Researcher: What surface of the target does the binder cover?

Modeller: The target is an Ig-like domain-containing protein from cichlid fish. The binder covers a face of strands and neighbouring loops, with a hydrophobic centre and a charged rim.

Researcher: The target sequence is: MFLTCGHKHKDTKESKKIITAESGQNVTLTCEAPKYNNNTIRAVEWRRADLGTEHVLLYRDGHFELSNQHPSFKNRVDLQDTQMKDGDVCLILKDVTVNDSGLYECHVFTTGTNNEFIIIIYLRVVAPPGE

The starting 80-residue minibinder is: QKFEILYKLYLDVLIELMKEYSDDSEIIKLFEKAKDNIDKALEYFKELKKLIKKRIKDEQDRKLFLNAIDTMMKVVKRNQ

Co-folded model of the target and the binder:
């Protein structure tokens, strides 16, 4: 069961745990779900550690669930690939501010016995020079 | 059980982040003790806040880590 922060070398791609962006940029928070035989991704949930029960993004059953999304992320988030090919469940977060800095959780829910995969990312947003 | 796994993942990321800002072995070791001993995590986080206030001189870096530790204390308290 993968309940750890991503792969390192295996697929020639390094999982980044710390991502830095400047205020005003769009940023991609990386998350790649492991491939298991016959397992499919049922849902993807992005959360922030400090926000309790509200989510950043929830994608389930082919559509985004917006009813419990934290208001600060409304219209600012997308999934990079809604078909989640090759396990790609990266979050696109648009127009970031320093208040977007923090710990983010990527939760992937799959079929099968090891049905949840979790990665933690720290996003660091810095102000542009002279601000 | 799931919380313990999530907690360790949080601390792994925070330790990696702290290493980018400081080679202070006492601060790093306290983060590692907090990761390895969730039952005493709040004690270690209180000590970490004291060291960070004393030793991290850049105001933005200091605020970043104090906020991260406050988040971790909140998370731990919710799961007691």
């Amino acid at each position: 069961m993968f309940l750890t922060c991503g792969h390192k070398h295996k697929d020639t791609k390094e999982s980044k745990k710390i991502i830095t962006a400047e205020s005003g940029q769009n940023v991609t928070l990386t998350c790649e779900a492991p491939k298991y035989n016959n397992n499919t991704i049922r849902a993807v949930e992005w959360r922030r550690a400090d926000l309790g029960t509200e989510h950043v993004l929830l994608y389930r059953d082919g559509h985004f669930e917006l009813s419990n999304q934290h208001p600060s992320f409304k219209n600012r988030v997308d999934l990079q690939d809604t078909q989640m090919k090759d396990g790609d469940v990266c979050l696109i977060l648009k127009d970031v501010t320093v208040n977007d800095s923090g710990l983010y959780e990527c939760h992937v829910f799959t079929t099968g016995t090891n049905n949840e995969f979790i990665i933690i990312i720290y996003l660091r947003v810095v102000a542009p020079p002279g601000e | 059980q799931k919380f313990e796994i999530l907690y360790k993942l949080y601390l792994d990321v925070l330790i990696e982040l702290m290493k980018e800002y400081s080679d202070d072995s006492e601060i790093i070791k306290l983060f590692e003790k907090a990761k390895d001993n969730i039952d005493k995590a709040l004690e270690y986080f209180k000590e970490l806040k004291k060291l960070i206030k004393k030793r991290i001189k850049d105001e933005q870096d200091r605020k970043l880590f104090l906020n991260a530790i406050d988040t971790m204390m909140k998370v731990v308290k919710r799961n007691q």

How do they meet?

Modeller: Binder helix 1 lies across target L103, I118, I120 and Y122, while helix 4 reaches target A49, D50 and R124. These structures and all the binding effects, however plausible, are predicted rather than measured.

Researcher: What do L9->R and E16->D do in helix 1?

Modeller: The variant scores below the starting design, which remains the baseline. Binder R9 trades hydrophobic contact with target I118 and I120 for a hydrogen bond to the I118 backbone, and D16 loses the salt bridge to target K17. Either edit could be responsible.

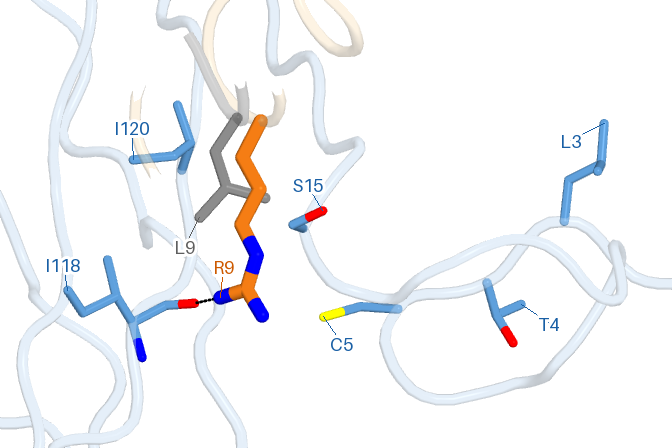
L9->R near target I118 and I120, with the old side chain gray, the new one orange and target residues blue. These views use one predicted model apiece and draw its polar contacts as dashes; the text counts only contacts that most of the models share.

Researcher: And Y10->W with Y21->F, in the same helix?

Modeller: This is predicted to bind better and becomes the baseline. Binder W10 keeps tyrosine's contacts with target A49, L103, E105 and I120, including the E105 hydrogen bond. Binder F21 rests against target R124 instead of hydrogen bonding to it. Binder D61 gains a salt bridge to that arginine, and L14 reaches target Y122. Neither edit can be credited alone.

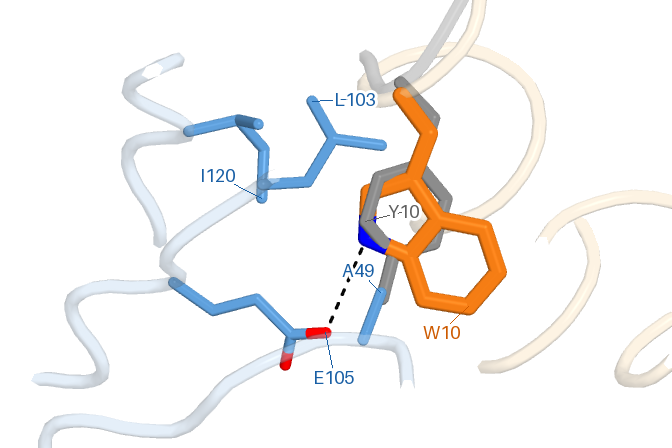
Y10->W beside target A49, L103, E105 and I120.

Researcher: What about L14->Q and E16->M?

Modeller: The variant is expected to be a far weaker binder. Binder L14 lay against target L103 and Y122, whereas Q14 only grazes L103. M16 keeps the baseline's contact with target I18 and adds K17, but binder V13 and E20 lose contacts. A polar amide probably suits the hydrophobic centre poorly, though that edit is not isolated.

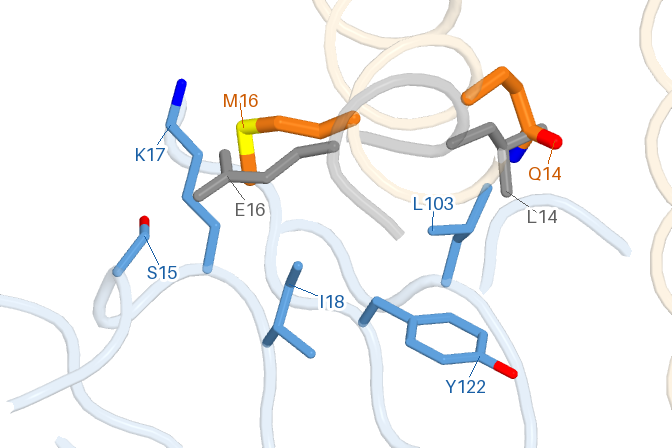
L14->Q and E16->M with target K17, I18, L103 and Y122.

Researcher: How does K2->N fare, near the start of helix 1?

Modeller: It is predicted to bind worse. Binder K2 forms a salt bridge with target E116, while the shorter, neutral asparagine finds no lasting partner. That charge pair appears to matter.

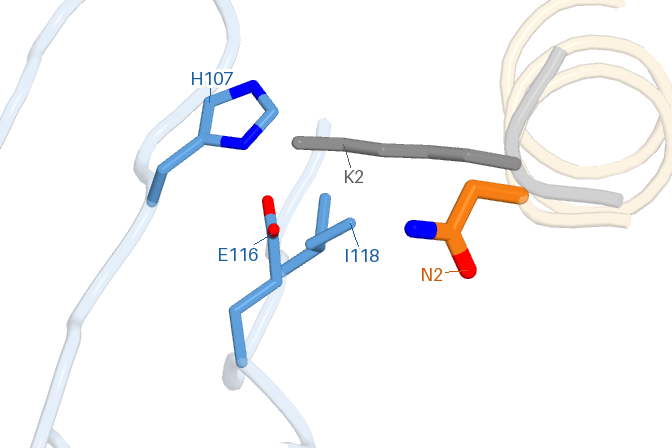
K2->N near target H107, E116 and I118.

Researcher: And K2->L together with L9->Y?

Modeller: That scores far below the baseline. Binder L2 cannot form the salt bridge, and Y9 leaves target I118 and I120 for K17. The binder shifts, separating its V13 from target Y122 and its L14 from both L103 and Y122. This disruption of the centre may explain the large drop.

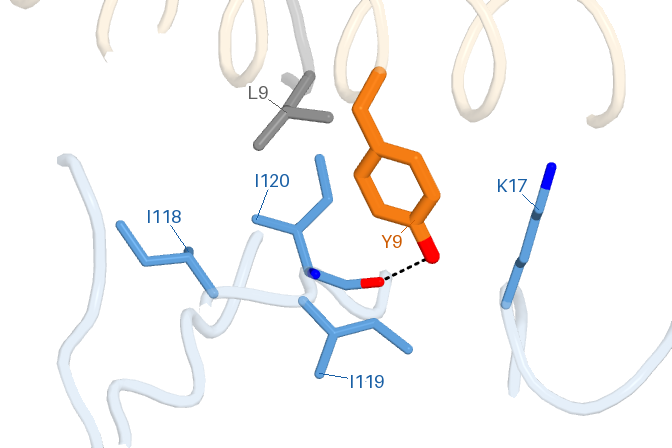
L9->Y with target K17, I118 and I120.

Researcher: What happens with E16->N and L17->V?

Modeller: The pair is expected to weaken binding. Binder V17 still meets target I18 and Y122, but N16 only brushes I18. Binder L9, V13 and L64 each lose contact with a partner, while Q60 gains target V126 and A127. The shorter side chains may seat the helix less well.

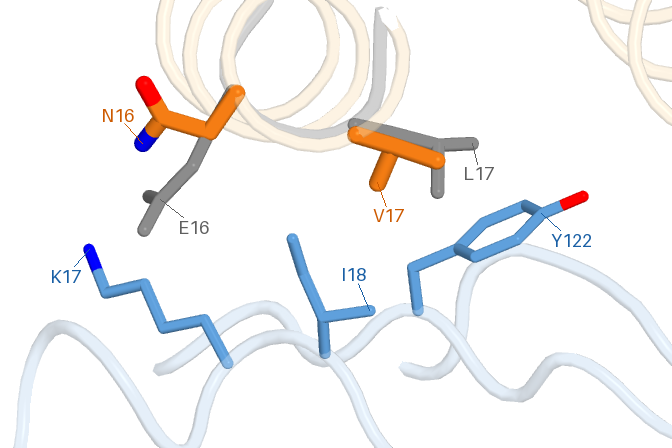
E16->N and L17->V beside target K17, I18 and Y122.

Researcher: What if K2->N comes with L9->M?

Modeller: The variant is predicted to bind worse. Binder M9 covers target I118 and I120 as leucine did, but the salt bridge to target E116 disappears, and binder E20 leaves target I18. Since K2->N also scores lower alone, it is the likelier cause.

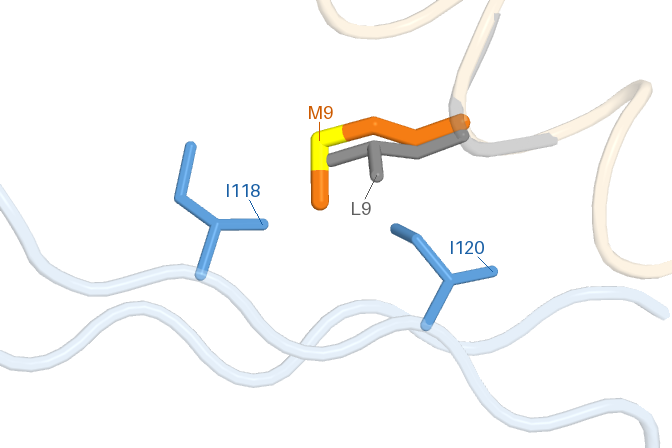
L9->M beside target I118 and I120.

Researcher: And E16->D by itself?

Modeller: It scores below the baseline. Binder residue 16 exchanges contact with target I18 for a salt bridge to K17, while binder V13, E20 and T71 lose target Y122, I18 and A49, respectively. The new charge pair apparently does not repay the lost packing.

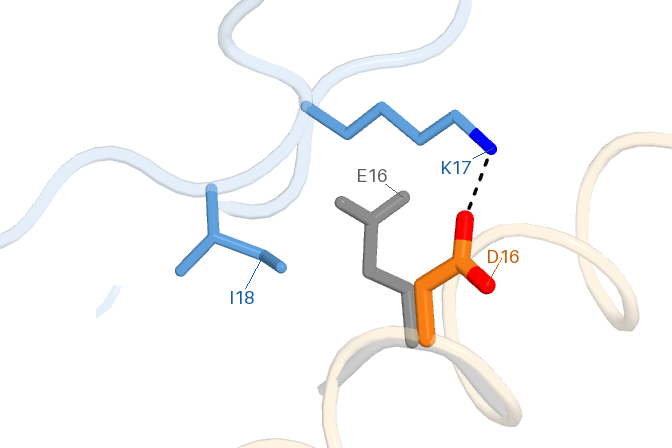
E16->D with target K17 and I18.

Researcher: What does W10->M do?

Modeller: This variant is expected to be a stronger binder and becomes the baseline, carrying F21 along. Binder M10 touches the same target residues, A49, L103, E105 and I120, without the hydrogen bond. Binder L6 moves from target I118 to E105 and I120, and binder K74 gains target D50, although L9 loses target I120 and E20 loses target I18. A flexible hydrophobic chain may let the helices settle better than a bulky ring does.

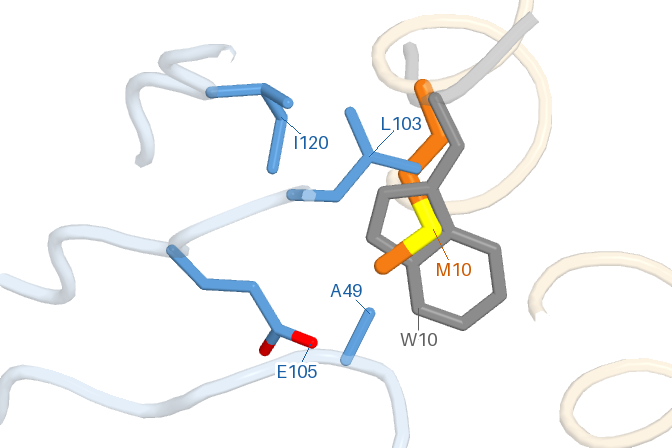
W10->M among target A49, L103, E105 and I120.

Researcher: How about L9->M with K53->R, in helix 3?

Modeller: It scores level with the new baseline. Binder M9 touches target I120 as well as I118, with no evident benefit. Binder position 53 has no stable target contact with either side chain.

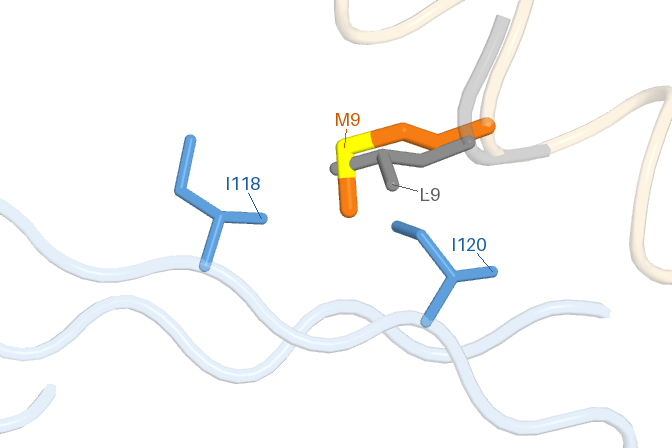
L9->M near target I118 and I120.

Researcher: And N67->K, in helix 4?

Modeller: Predicted binding is about the same. Binder N67 had no regular partner, and lysine brings a positive charge near target R48. Any repulsion seems too small to matter.

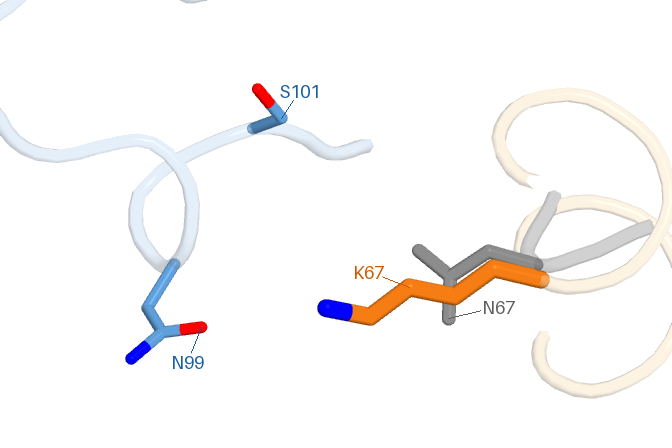
N67->K near target N99 and S101.

Researcher: What about combining L9->M and N67->K?

Modeller: The combination is expected to bind about as well as the baseline. Binder M9 adds target I120, and K67, still near target R48, hydrogen bonds to the backbone of target S101. The added contacts bring no apparent advantage.

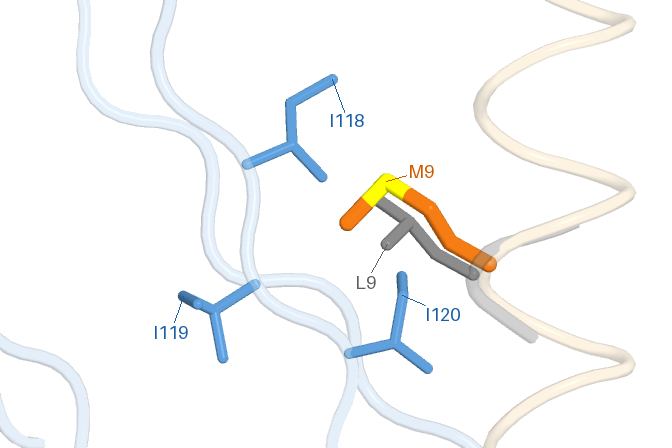
L9->M with target I118, I119 and I120.

Researcher: What comes of I5->R, in helix 1?

Modeller: The prediction hardly changes. Binder I5 made no lasting target contact, while arginine hydrogen bonds to the backbone of target E116. At the rim, that bond may merely replace one with water.

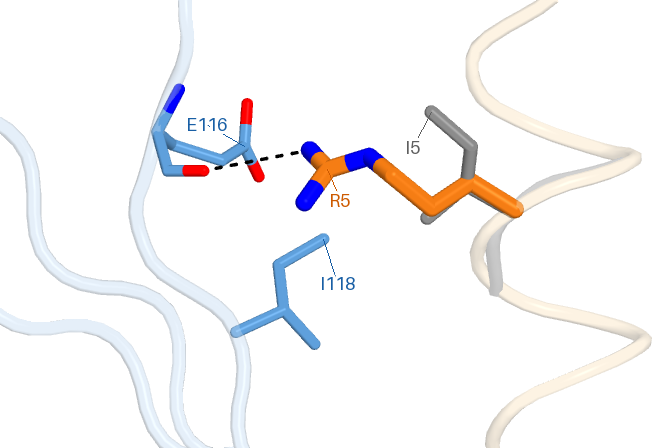
I5->R beside target E116 and I118.

Researcher: And F21->W?

Modeller: It scores on a par with the baseline. The larger ring loses phenylalanine's contact with target R124, suggesting that this contact contributes little.

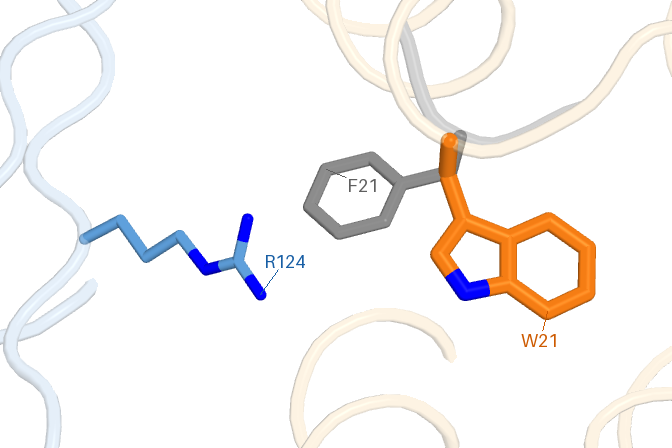
F21->W near target R124.

Researcher: What does L9->M do alone?

Modeller: It is predicted to bind about equally well. Methionine again spans target I118 and I120, where leucine meets only I118. Either aliphatic side chain seems adequate.

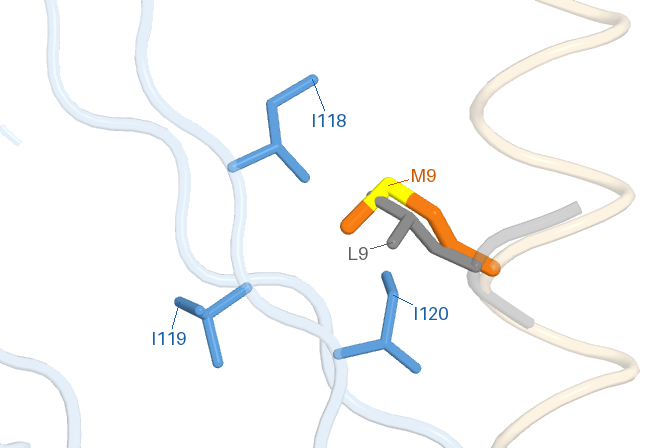
L9->M alongside target I118, I119 and I120.

Researcher: How do N67->K and K74->L fare in helix 4?

Modeller: Expected binding is essentially unchanged. Binder K67 again sits near target R48, and binder L9 regains target I120. Binder L74 leans on target D50 as lysine did, so a positive charge there looks dispensable.

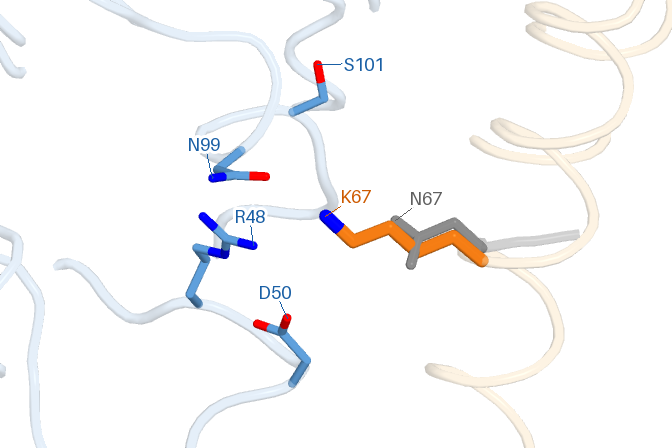
N67->K with target R48, D50, N99 and S101.

Researcher: And L9->M with L64->A, in helix 4?

Modeller: The variant scores about the same. Binder L64 lay against target Y122 and R124, whereas alanine only skims Y122, and binder K74 loses target D50. Meanwhile M9 adds target I120 and binder Q60 gains target V126. Either the leucine matters little or the gains offset its loss.

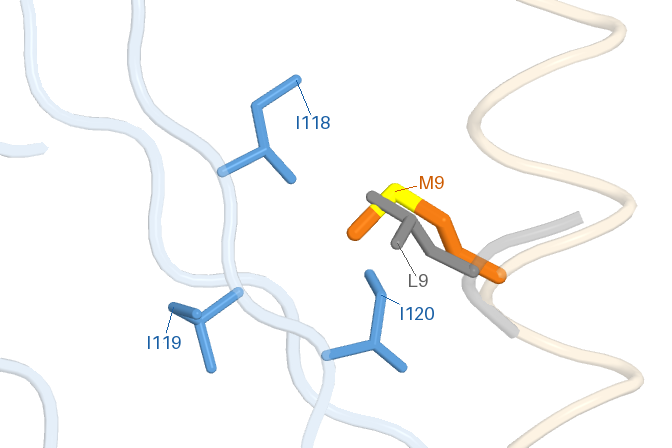
L9->M next to target I118, I119 and I120.

Researcher: Which design comes out best overall?

Modeller: The one carrying Y10->M, reached through tryptophan, and Y21->F. It is predicted to bind better than the start, with a confidently modelled interface. Its sequence is: QKFEILYKLMLDVLIELMKEFSDDSEIIKLFEKAKDNIDKALEYFKELKKLIKKRIKDEQDRKLFLNAIDTMMKVVKRNQ

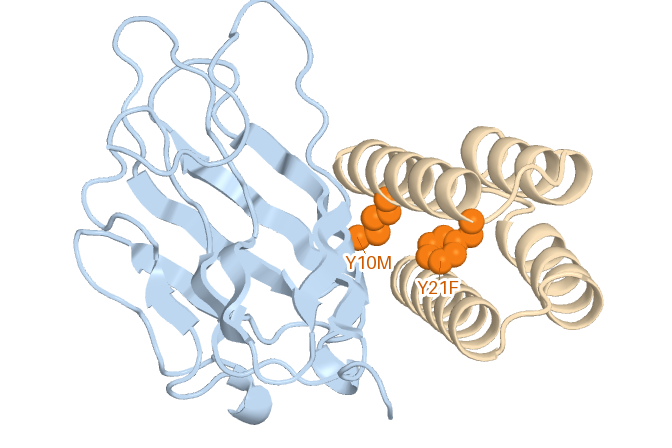
The whole final complex, with the target pale blue, the binder pale orange and the changed side chains, M10 and F21, as orange spheres.

Researcher: So what does this target want from a binder?

Modeller: The predictions favor a hydrophobic stripe on helix 1, with binder L6, L9, M10, V13, L14 and L17 covering target I18, L103, I118, I120 and Y122. At binder position 10, flexible methionine does better than tryptophan, even without a hydrogen bond. Position 9 takes leucine or methionine. At the rim, the predictions favor binder K2 opposite target E116, and glutamate over aspartate at position 16.

Helix 4 completes the interface, with binder L64 against target Y122 and R124, and binder T71, K74, V75 and R78 along the target loop holding A49 and D50. Binder positions 5, 21, 64, 67 and 74 appear tolerant of the edits tried.

The predictions argue against removing the charge at binder position 2 or shortening residue 16. They also disfavor arginine or tyrosine at 9, glutamine at 14 and valine at 17, though each of those comes only with a second edit. Overall, they favor preserving the central hydrophobic fit over adding polar contacts around it.